# Substitutions in a nanobody against a bacterial plasmid stabilization protein

The surface covered by the nanobody combined a helical face, where hydrophobic side chains lay among charged ones, with a neighboring strand whose backbone was open to hydrogen bonding. It belonged to a bacterial plasmid stabilization system protein.

Target sequence: MWQVEYTKRFLKELAALPAEIKSRIEPIVFQFLESDNPFALGYLEKMKGYADKYKIRVGDYRIGLTVDAPTKTLICQRVAHRRDIYRIFP

Starting nanobody: DVQLQESGGGLVQAGGSLRLSCAASGSISSFFVVGWWRQAPGKEREFVARIFLGDDAALADSVKGRFTISIDSAENTLALQMNRLKPEDTAVYYCFAARSRGYWGQGTQVTVSS

A model of the two together, with the target as the first chain:
């Protein structure tokens, strides 16, 4: 079972998102990612050039995650509009 | 390290009311989001209601106008007031809270009979 962690920054950014996008992201990060194999769910895309950085696309928004494989932990680091996310994540 | 305990479930006739409570071992106000999900037999767990930091509350369409979510900081509890209950509200209700991690309670059974 993989665990999911959230940075304070991520949760503040999530809370400030438009309601429609927020309602689509919440099930993913609070419920679905906590699974036996979150990589099989189809949400996670590996970021080129990084061993441990992934993203999730939801509409025009992106969630940036770090994977800690030894502890089976996904860390939700940031969430922002696609035009802004790559300036702040990794 | 965080423990969530639900209470207030039970058997109630259709049209009746129940109030669920969730006690946290730490301060409920330390979480960025708190809420309720439910799971009916043979179905996936589904969203019912949540409060984000402050008063940014949302409820599922199926419960709007009937359920109210609230935080009692003095009692350190999250509450779900459920009115005009229907048989389709029958489910196990789970408390959820998140800060650095997400935490789930063990669930409390709500059964609505006609």
């Amino acid at each position: 079972m993989w665990q999911v962690e959230y940075t304070k920054r991520f949760l503040k950014e999530l809370a400030a998102l438009p309601a429609e996008i927020k309602s689509r992201i919440e099930p993913i990060v609070f419920q679905f990612l906590e699974s036996d194999n979150p990589f099989a769910l189809g949400y996670l895309e590996k970021m080129k050039g990084y061993a441990d950085k992934y993203k999730i696309r939801v509409g025009d928004y992106r969630i940036g995650l770090t994977v800690d494989a030894p502890t089976k932990t996904l860390i939700c680091q940031r969430v922002a509009h696609r035009r802004d996310i790559y300036r702040i994540f990794p | 390290d965080v423990q969530l305990q639900e209470s207030g479930g039970g058997l109630v006739q259709a049209g009746g009311s129940l109030r669920l409570s969730c006690a946290a071992s730490g301060s409920i106000s330390s979480f960025f989001v708190v809420g309720w999900w439910r799971q009916a037999p043979g179905k996936e767990r589904e969203f019912v209601a949540r409060i984000f930091l402050g008063d940014d509350a949302a409820l599922a369409d199926s419960v709007k106008g009937r359920f109210t979510i609230s935080i009692d900081s003095a009692e350190n509890t999250l509450a779900l007031q459920m009115n005009r209950l229907k048989p389709e509200d029958t489910a196990v209700y789970y408390c959820f809270a998140a800060r650095s991690r997400g935490y789930w309670g063990q669930g409390t059974q709500v059964t609505v009979s006609s």

All structures here were computed, so every effect on binding is a prediction rather than a measurement. Numbering runs sequentially along each chain, not by an antibody scheme, and residues belong to the nanobody unless assigned to the target.

At the start, CDR1 and CDR2 lay against the helices, while CDR3 reached both target F30 and the strand. Each mutant was made from, and compared with, the best design so far, called the template.

## G102A

G102, in CDR3, only grazed target V4 and Y6. Alanine was predicted to strengthen binding greatly, and the mutant became the template. The added methyl group rested against target Y6, probably filling a small gap and perhaps stiffening the loop. Elsewhere, W37 met target P27, while hydrogen bonds to target Q31 and a salt bridge to target K22 were lost.

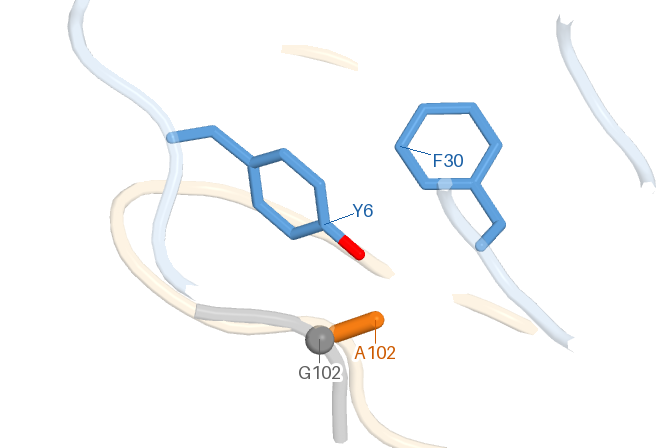
G102A beside target Y6 and F30, with the old residue in gray, the new one in orange and target residues in blue. Only one of the repeated predictions is pictured each time, with dashes for its possible hydrogen bonds; a bond that most other predictions lack is treated as absent in the text.

## S29D/F52Y/D55Y

S29, in CDR1, had no lasting contact. In CDR2, F52 lay against target L14, A15 and K22, and D55 brushed target A15. Predicted affinity rose, and all three substitutions were carried forward. Y52 kept the ring's contacts and hydrogen-bonded to target E26, Y55 covered target A15, and D56 regained its salt bridge to target K22. D29 found no partner. Fuller coverage of the helices may explain the gain, though no substitution was tested alone.

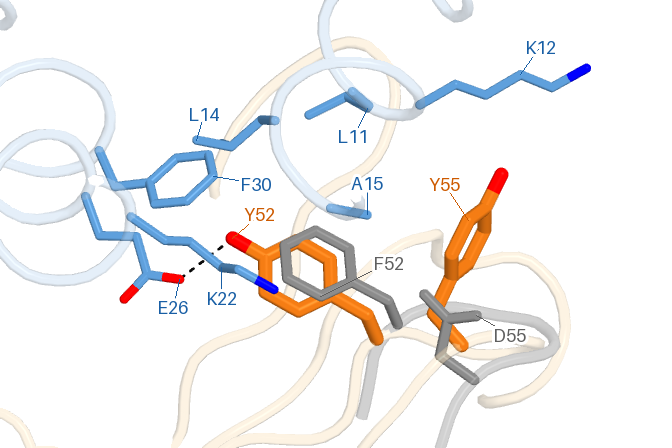
F52Y and D55Y with target L11, K12, L14, A15, K22, E26 and F30.

## Y55D/F96I

Y55 covered target A15, and F96, in CDR3, leaned on target F30. The mutant ranked lower and was dropped. I96 still reached target F30, but D55 made little contact and the D56 salt bridge disappeared. Losing either ring could have reduced the hydrophobic surface buried.

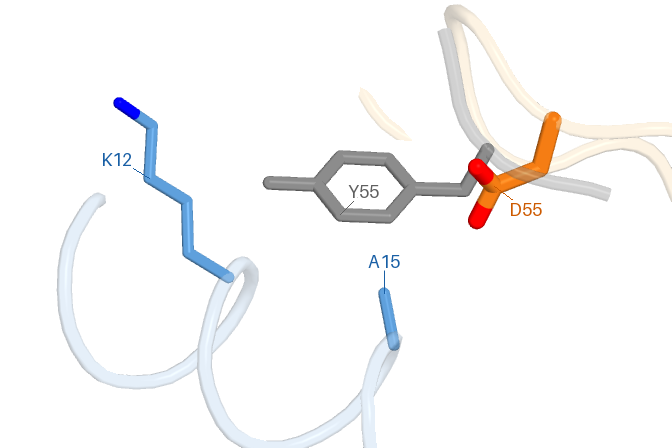
Y55D near target K12 and A15.

## V33F/F96V/S100K

V33, in CDR1, and F96 both touched target F30, while the backbone of S100, in CDR3, hydrogen-bonded to that of target Y6. The modelled interaction got weaker, so the template stayed. F33 additionally reached target E26, and K100 formed a salt bridge with target E5, but V96 lost contact and W37 left target P27. These losses may have outweighed the additions.

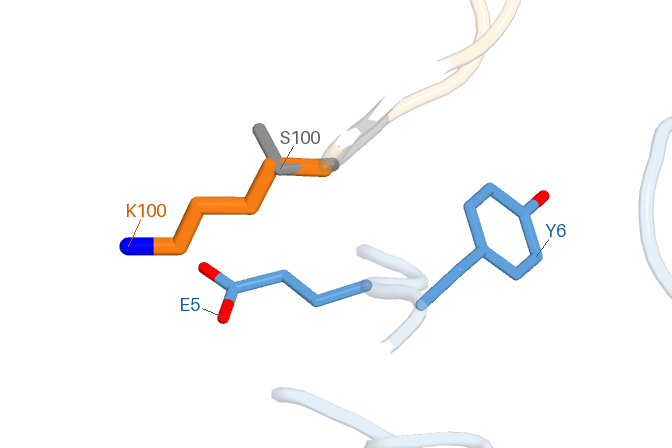
S100K beside target E5 and Y6.

## R50M/F96Y/R101P

R50, in CDR2, formed a salt bridge with target E26, and F96 met target F30. R101, in CDR3, hydrogen-bonded to target Q3 and paired with target E5. Predicted affinity fell sharply, and the mutant was discarded. The nanobody sat differently, with M50 against target F30, Y96 bonded to the backbone of target V4, and P101 scarcely reaching target E5. Removing salt bridges on both helix and strand plausibly unseated it.

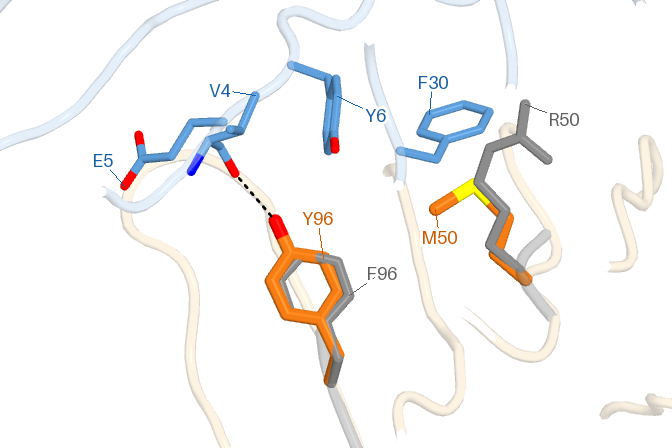
R50M and F96Y with target V4, E5, Y6 and F30, the template overlaid on the mutant's pose.

## D56P

D56, in CDR2, paired with target K22. Proline left predicted affinity about the same and was not adopted. P56 had no lasting contact, and V33 drew away from target F30. The salt bridge apparently contributed little, as is common when water competes for charged groups.

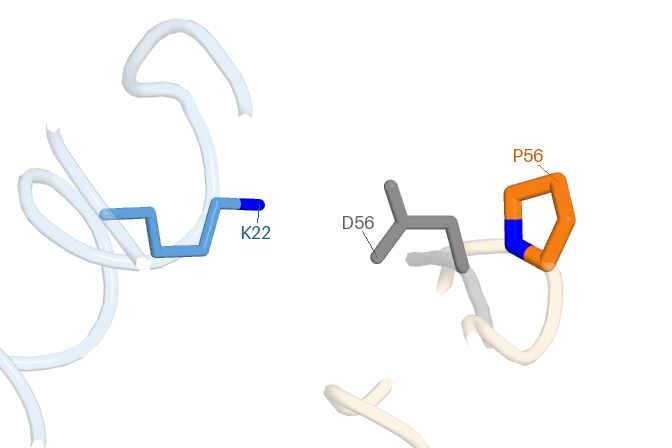
D56P near target K22.

## R99G/S100R/A102G

In CDR3, R99 skimmed target Y6 and L11, S100 bonded to the backbone of target Y6, and A102 rested against that same residue. The mutant ranked about level with the template, which was retained. Both glycines made only faint contact, while R100 kept the backbone bond and added a salt bridge to target E5. Given alanine's earlier effect, the accompanying substitutions may have offset its removal, or it may have mattered less in this template.

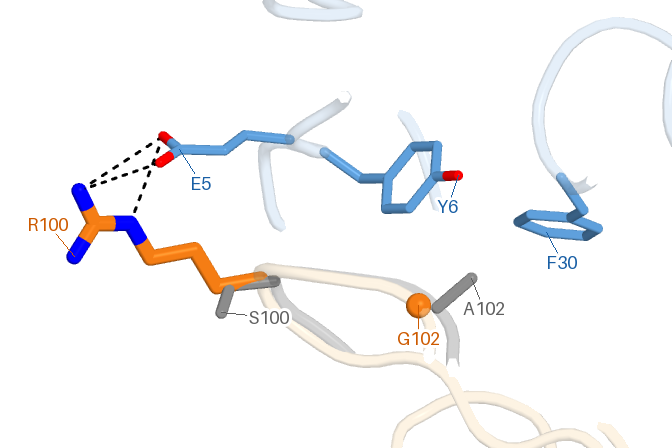
S100R and A102G with target E5, Y6 and F30.

## R99A/S100V

R99 lay at the fringe of target Y6 and L11, and S100 held the target strand through its backbone. Predicted binding hardly changed, and the template stood. A99 remained peripheral, and V100 kept the backbone bond while touching target E5. Neither original side chain seemed essential.

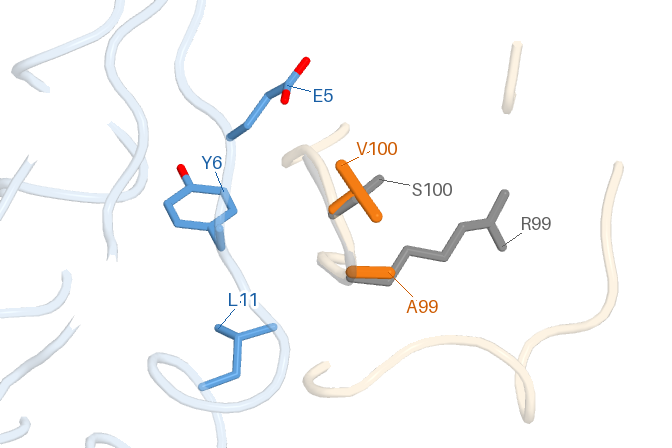
S100V and R99A with target E5, Y6 and L11.

## Y52F/D56E/S100D

Y52 hydrogen-bonded to target E26, D56 paired with target K22, and S100 bonded to target Y6. The modelled interaction was about as strong as before, and nothing was carried forward. F52 kept the ring's packing without the hydrogen bond, E56 lost the salt bridge, and D100 preserved the backbone bond. The ring at 52 probably mattered more than its hydroxyl, although new contacts from F32 to target K8 and Y55 to target A16 may have masked a cost.

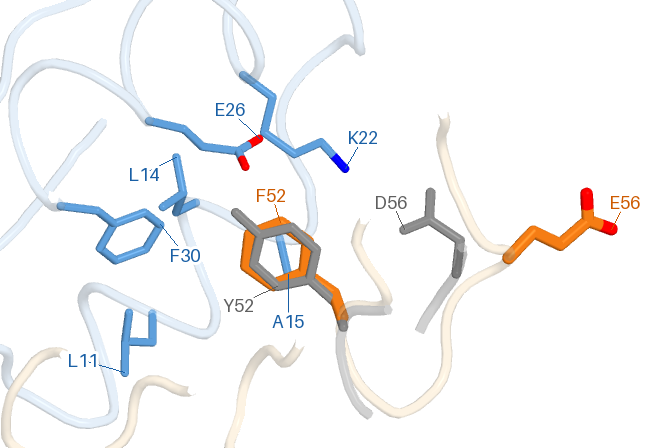
Y52F and D56E with target L11, L14, A15, K22, E26 and F30.

## F32Y/R99K/R101G

F32, in CDR1, lay across target L11 and K12, R99 grazed target Y6 and L11, and R101 engaged target Q3 and E5. The combination was predicted to impair binding and was set aside. Y32 touched target K8 and L11, K99 stayed peripheral, and G101 lost the arginine's polar contacts. A looser hold on the strand is one plausible cause, though the D56 salt bridge also vanished.

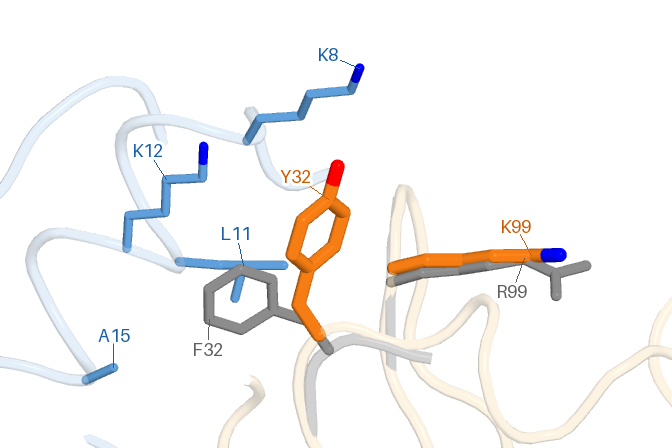
F32Y and R99K with target K8, L11, K12 and A15.

## F32L/F96L/A98M

F32 contacted target L11 and K12, while F96 and its CDR3 neighbor A98 shared target F30. This mutant ranked far lower and was not kept. L32 touched target K8 and L11, and M98 still met target F30, but L96 and V33 no longer did. W37 shifted from target P27 to target Q31. Removing two rings while enlarging a small residue likely disturbed the hydrophobic fit.

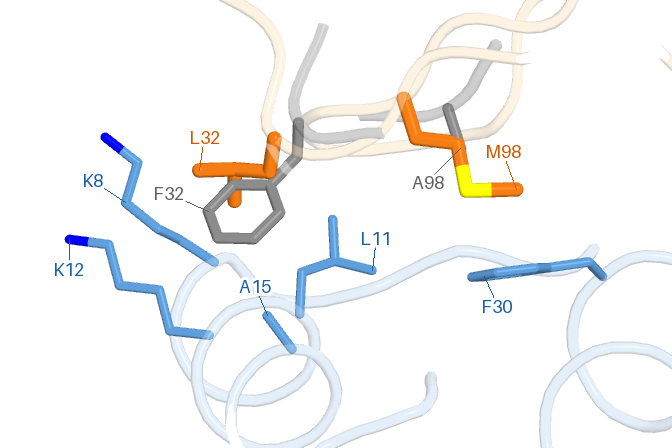
F32L and A98M with target K8, L11, K12, A15 and F30.

## S100A

S100 shared a backbone hydrogen bond with target Y6. With alanine, predicted affinity held steady, and the template was unchanged. The bond persisted, as main-chain bonds often do when a side chain changes, so the serine hydroxyl appeared dispensable.

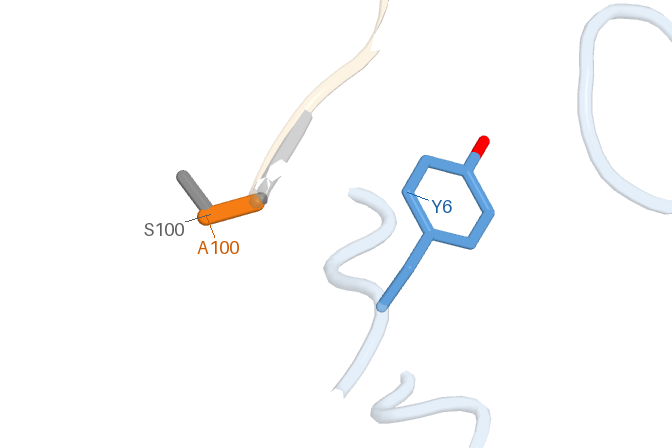
S100A beside target Y6.

## F32T/R50Y/F96W

F32 covered target L11 and K12, R50 paired with target E26, and F96 adjoined target F30. The modelled interaction became much weaker, and the mutant was dropped. T32 retained only target L11, and Y50 touched target E26 without a salt bridge. W96 still met target F30, but V33, D56 and A102 lost contacts. Lost charge pairing, reduced cover at 32 and extra bulk at 96 could each have contributed.

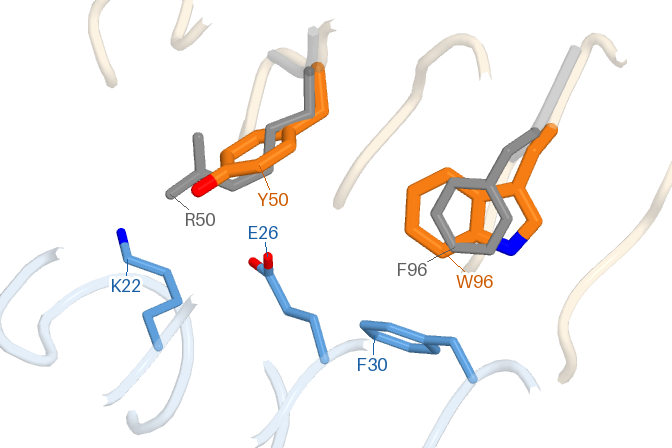
R50Y and F96W with target K22, E26 and F30.

## Y52I/A102M

Y52 spanned target L14, A15, K22 and E26, and A102 sat against target Y6. The pair was predicted to weaken binding greatly, leaving the template in place. I52 reached only target A15, whereas M102 extended across target Y6, F30 and E34. The methionine's wider reach either failed to make up for the missing ring or was itself disruptive.

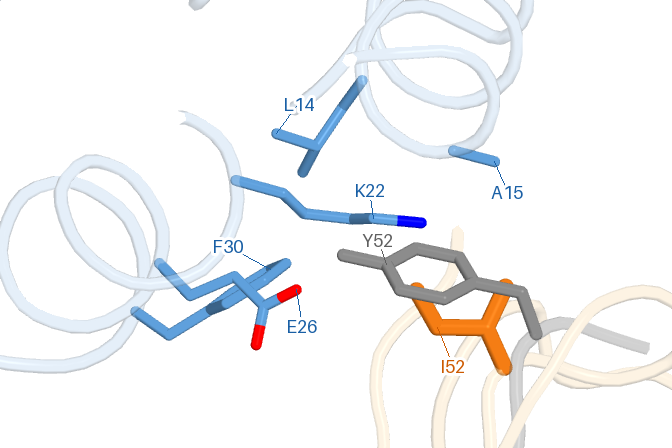
Y52I with target L14, A15, K22, E26 and F30.

## Y52V/R99M

Y52 bridged the target's helices, while R99 only brushed target Y6 and L11. Predicted affinity fell steeply, and neither substitution was kept. V52 touched only target A15, M99 stayed marginal, and V33, R50 and D56 each lost some contact. Together with the isoleucine and phenylalanine mutants, this suggested that position 52 needed the reach of an aromatic ring.

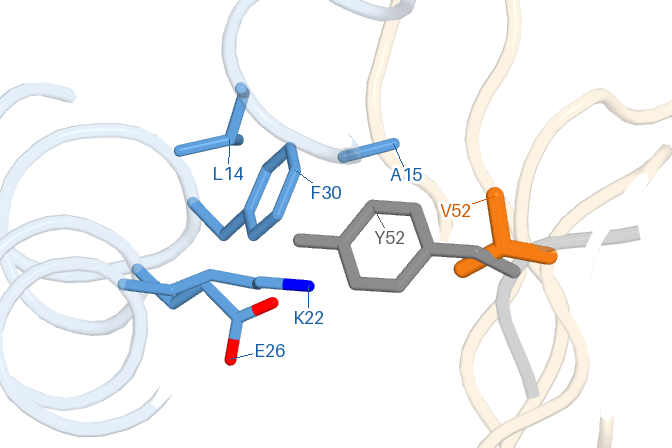
Y52V with target L14, A15, K22, E26 and F30.

## A58E/R99A

A58, in CDR2, had no persistent contact, and R99 skimmed target Y6 and L11. The mutant was predicted to improve binding and became the template. E58 replaced D56 as the partner of target K22, R50 gained hydrogen bonds to target S23 and the backbone of target A19, and Y55 reached target A16. A99 remained peripheral. The richer polar network is a likely explanation, since R99A had made little difference alongside S100V, but A58E was never tested alone.

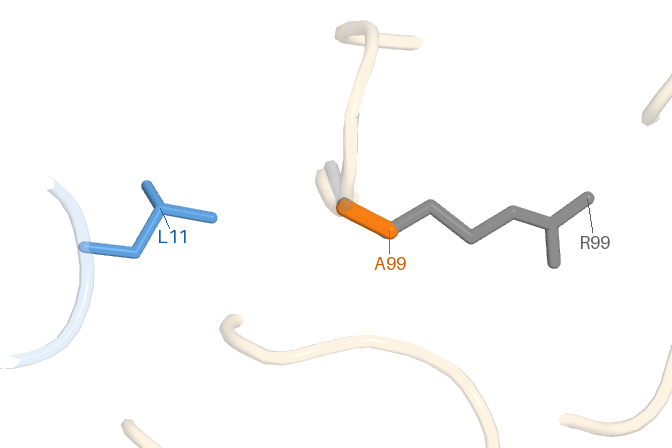
R99A near target L11.

## R50H/A99I/S100I

R50 now engaged target A19, K22, S23 and E26, A99 grazed target Y6 and L11, and S100 bonded to the target strand. The mutant ranked below the new template and was discarded. H50 made only a hydrogen bond to target E26, I99 stayed marginal, and I100 kept the backbone bond while touching target E5. A98 left target F30. Histidine, shorter and mostly neutral, probably could not sustain arginine's network, though the isoleucines may also have had a cost.

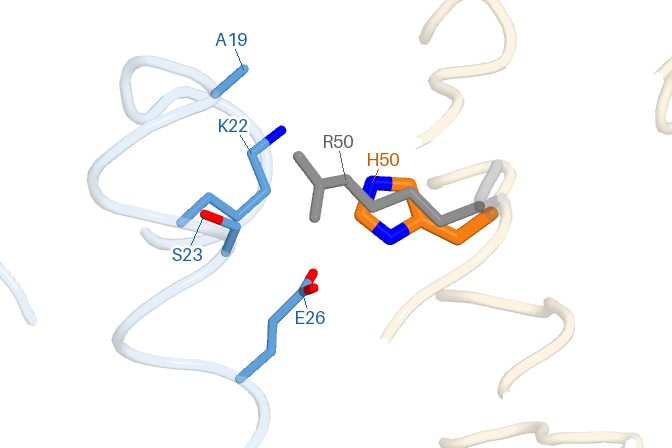
R50H with target A19, K22, S23 and E26.

## Y55R

Y55 lay over target A15 and A16. Arginine left the modelled interaction about as strong, and tyrosine was retained. R55 covered the same alanines, while Y52 lost some packing against target E26 and R101 gained contacts with target V4 and E5. A long side chain apparently served as well as a ring here.

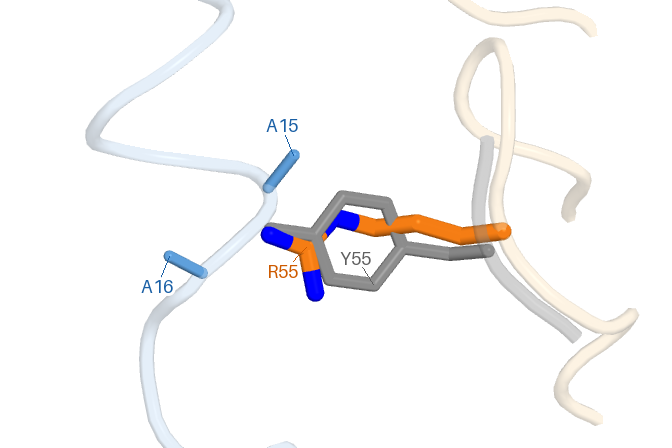
Y55R beside target A15 and A16.

## F32Y

F32 rested on target L11 and K12. Predicted affinity was essentially unchanged with tyrosine, which was not adopted. Y32 kept both contacts and added target K8. This tolerance suggested that the earlier decline with F32Y/R99K/R101G arose from the other substitutions or their combination.

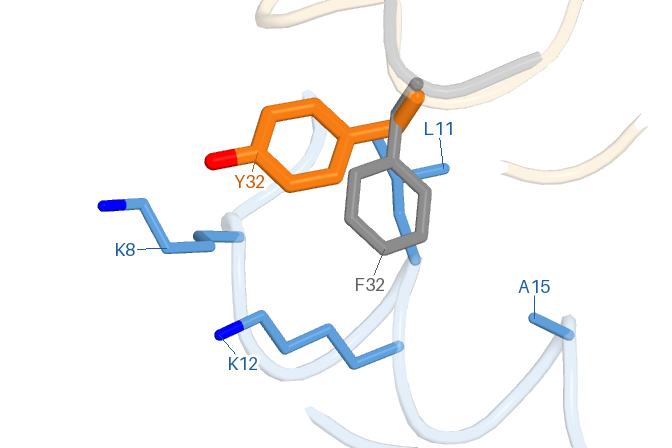
F32Y with target K8, L11, K12 and A15.

## The final design: S29D/F52Y/D55Y/A58E/R99A/G102A

The best design overall was the template left by A58E/R99A. It ranked far above the starting nanobody, and its interface was predicted with confidence.

Final sequence: DVQLQESGGGLVQAGGSLRLSCAASGSIDSFFVVGWWRQAPGKEREFVARIYLGYDAELADSVKGRFTISIDSAENTLALQMNRLKPEDTAVYYCFAAASRAYWGQGTQVTVSS

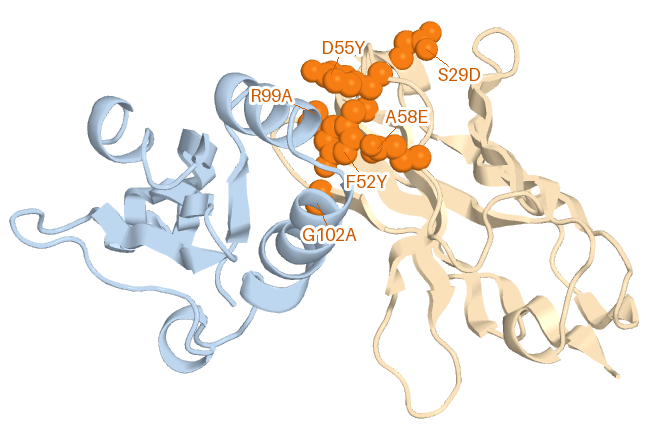
The final complex, with the target pale blue, the nanobody pale orange and side chains that differ from the start as orange spheres.

## What this target wanted from a binder

On the helices, the predictions favored an aromatic residue at 52, spanning target L14, A15, K22 and E26, and arginine at 50, paired with target E26. Glutamate at 58, opposite target K22, accompanied the fullest polar network. Phenylalanine or tyrosine suited position 32 over target L11 and K12, and tyrosine or arginine suited 55 over target A15 and A16.

Around target F30, the favored arrangement was F96 with a small A98 and the framework's W104. Every mutant that replaced F96 ranked lower, although each carried other substitutions.

Along the strand, the predictions favored alanine at 102 against target Y6, arginine at 101 near target Q3 and E5, and a backbone hydrogen bond from 100. Side chains at 56, 99 and 100 appeared comparatively free to vary.

The changes to avoid, as inferred from combined substitutions, were short branched residues at 52, removal of the arginines at 50 and 101, and resizing of the side chains around target F30. Extra contacts alone did not guarantee higher predicted affinity.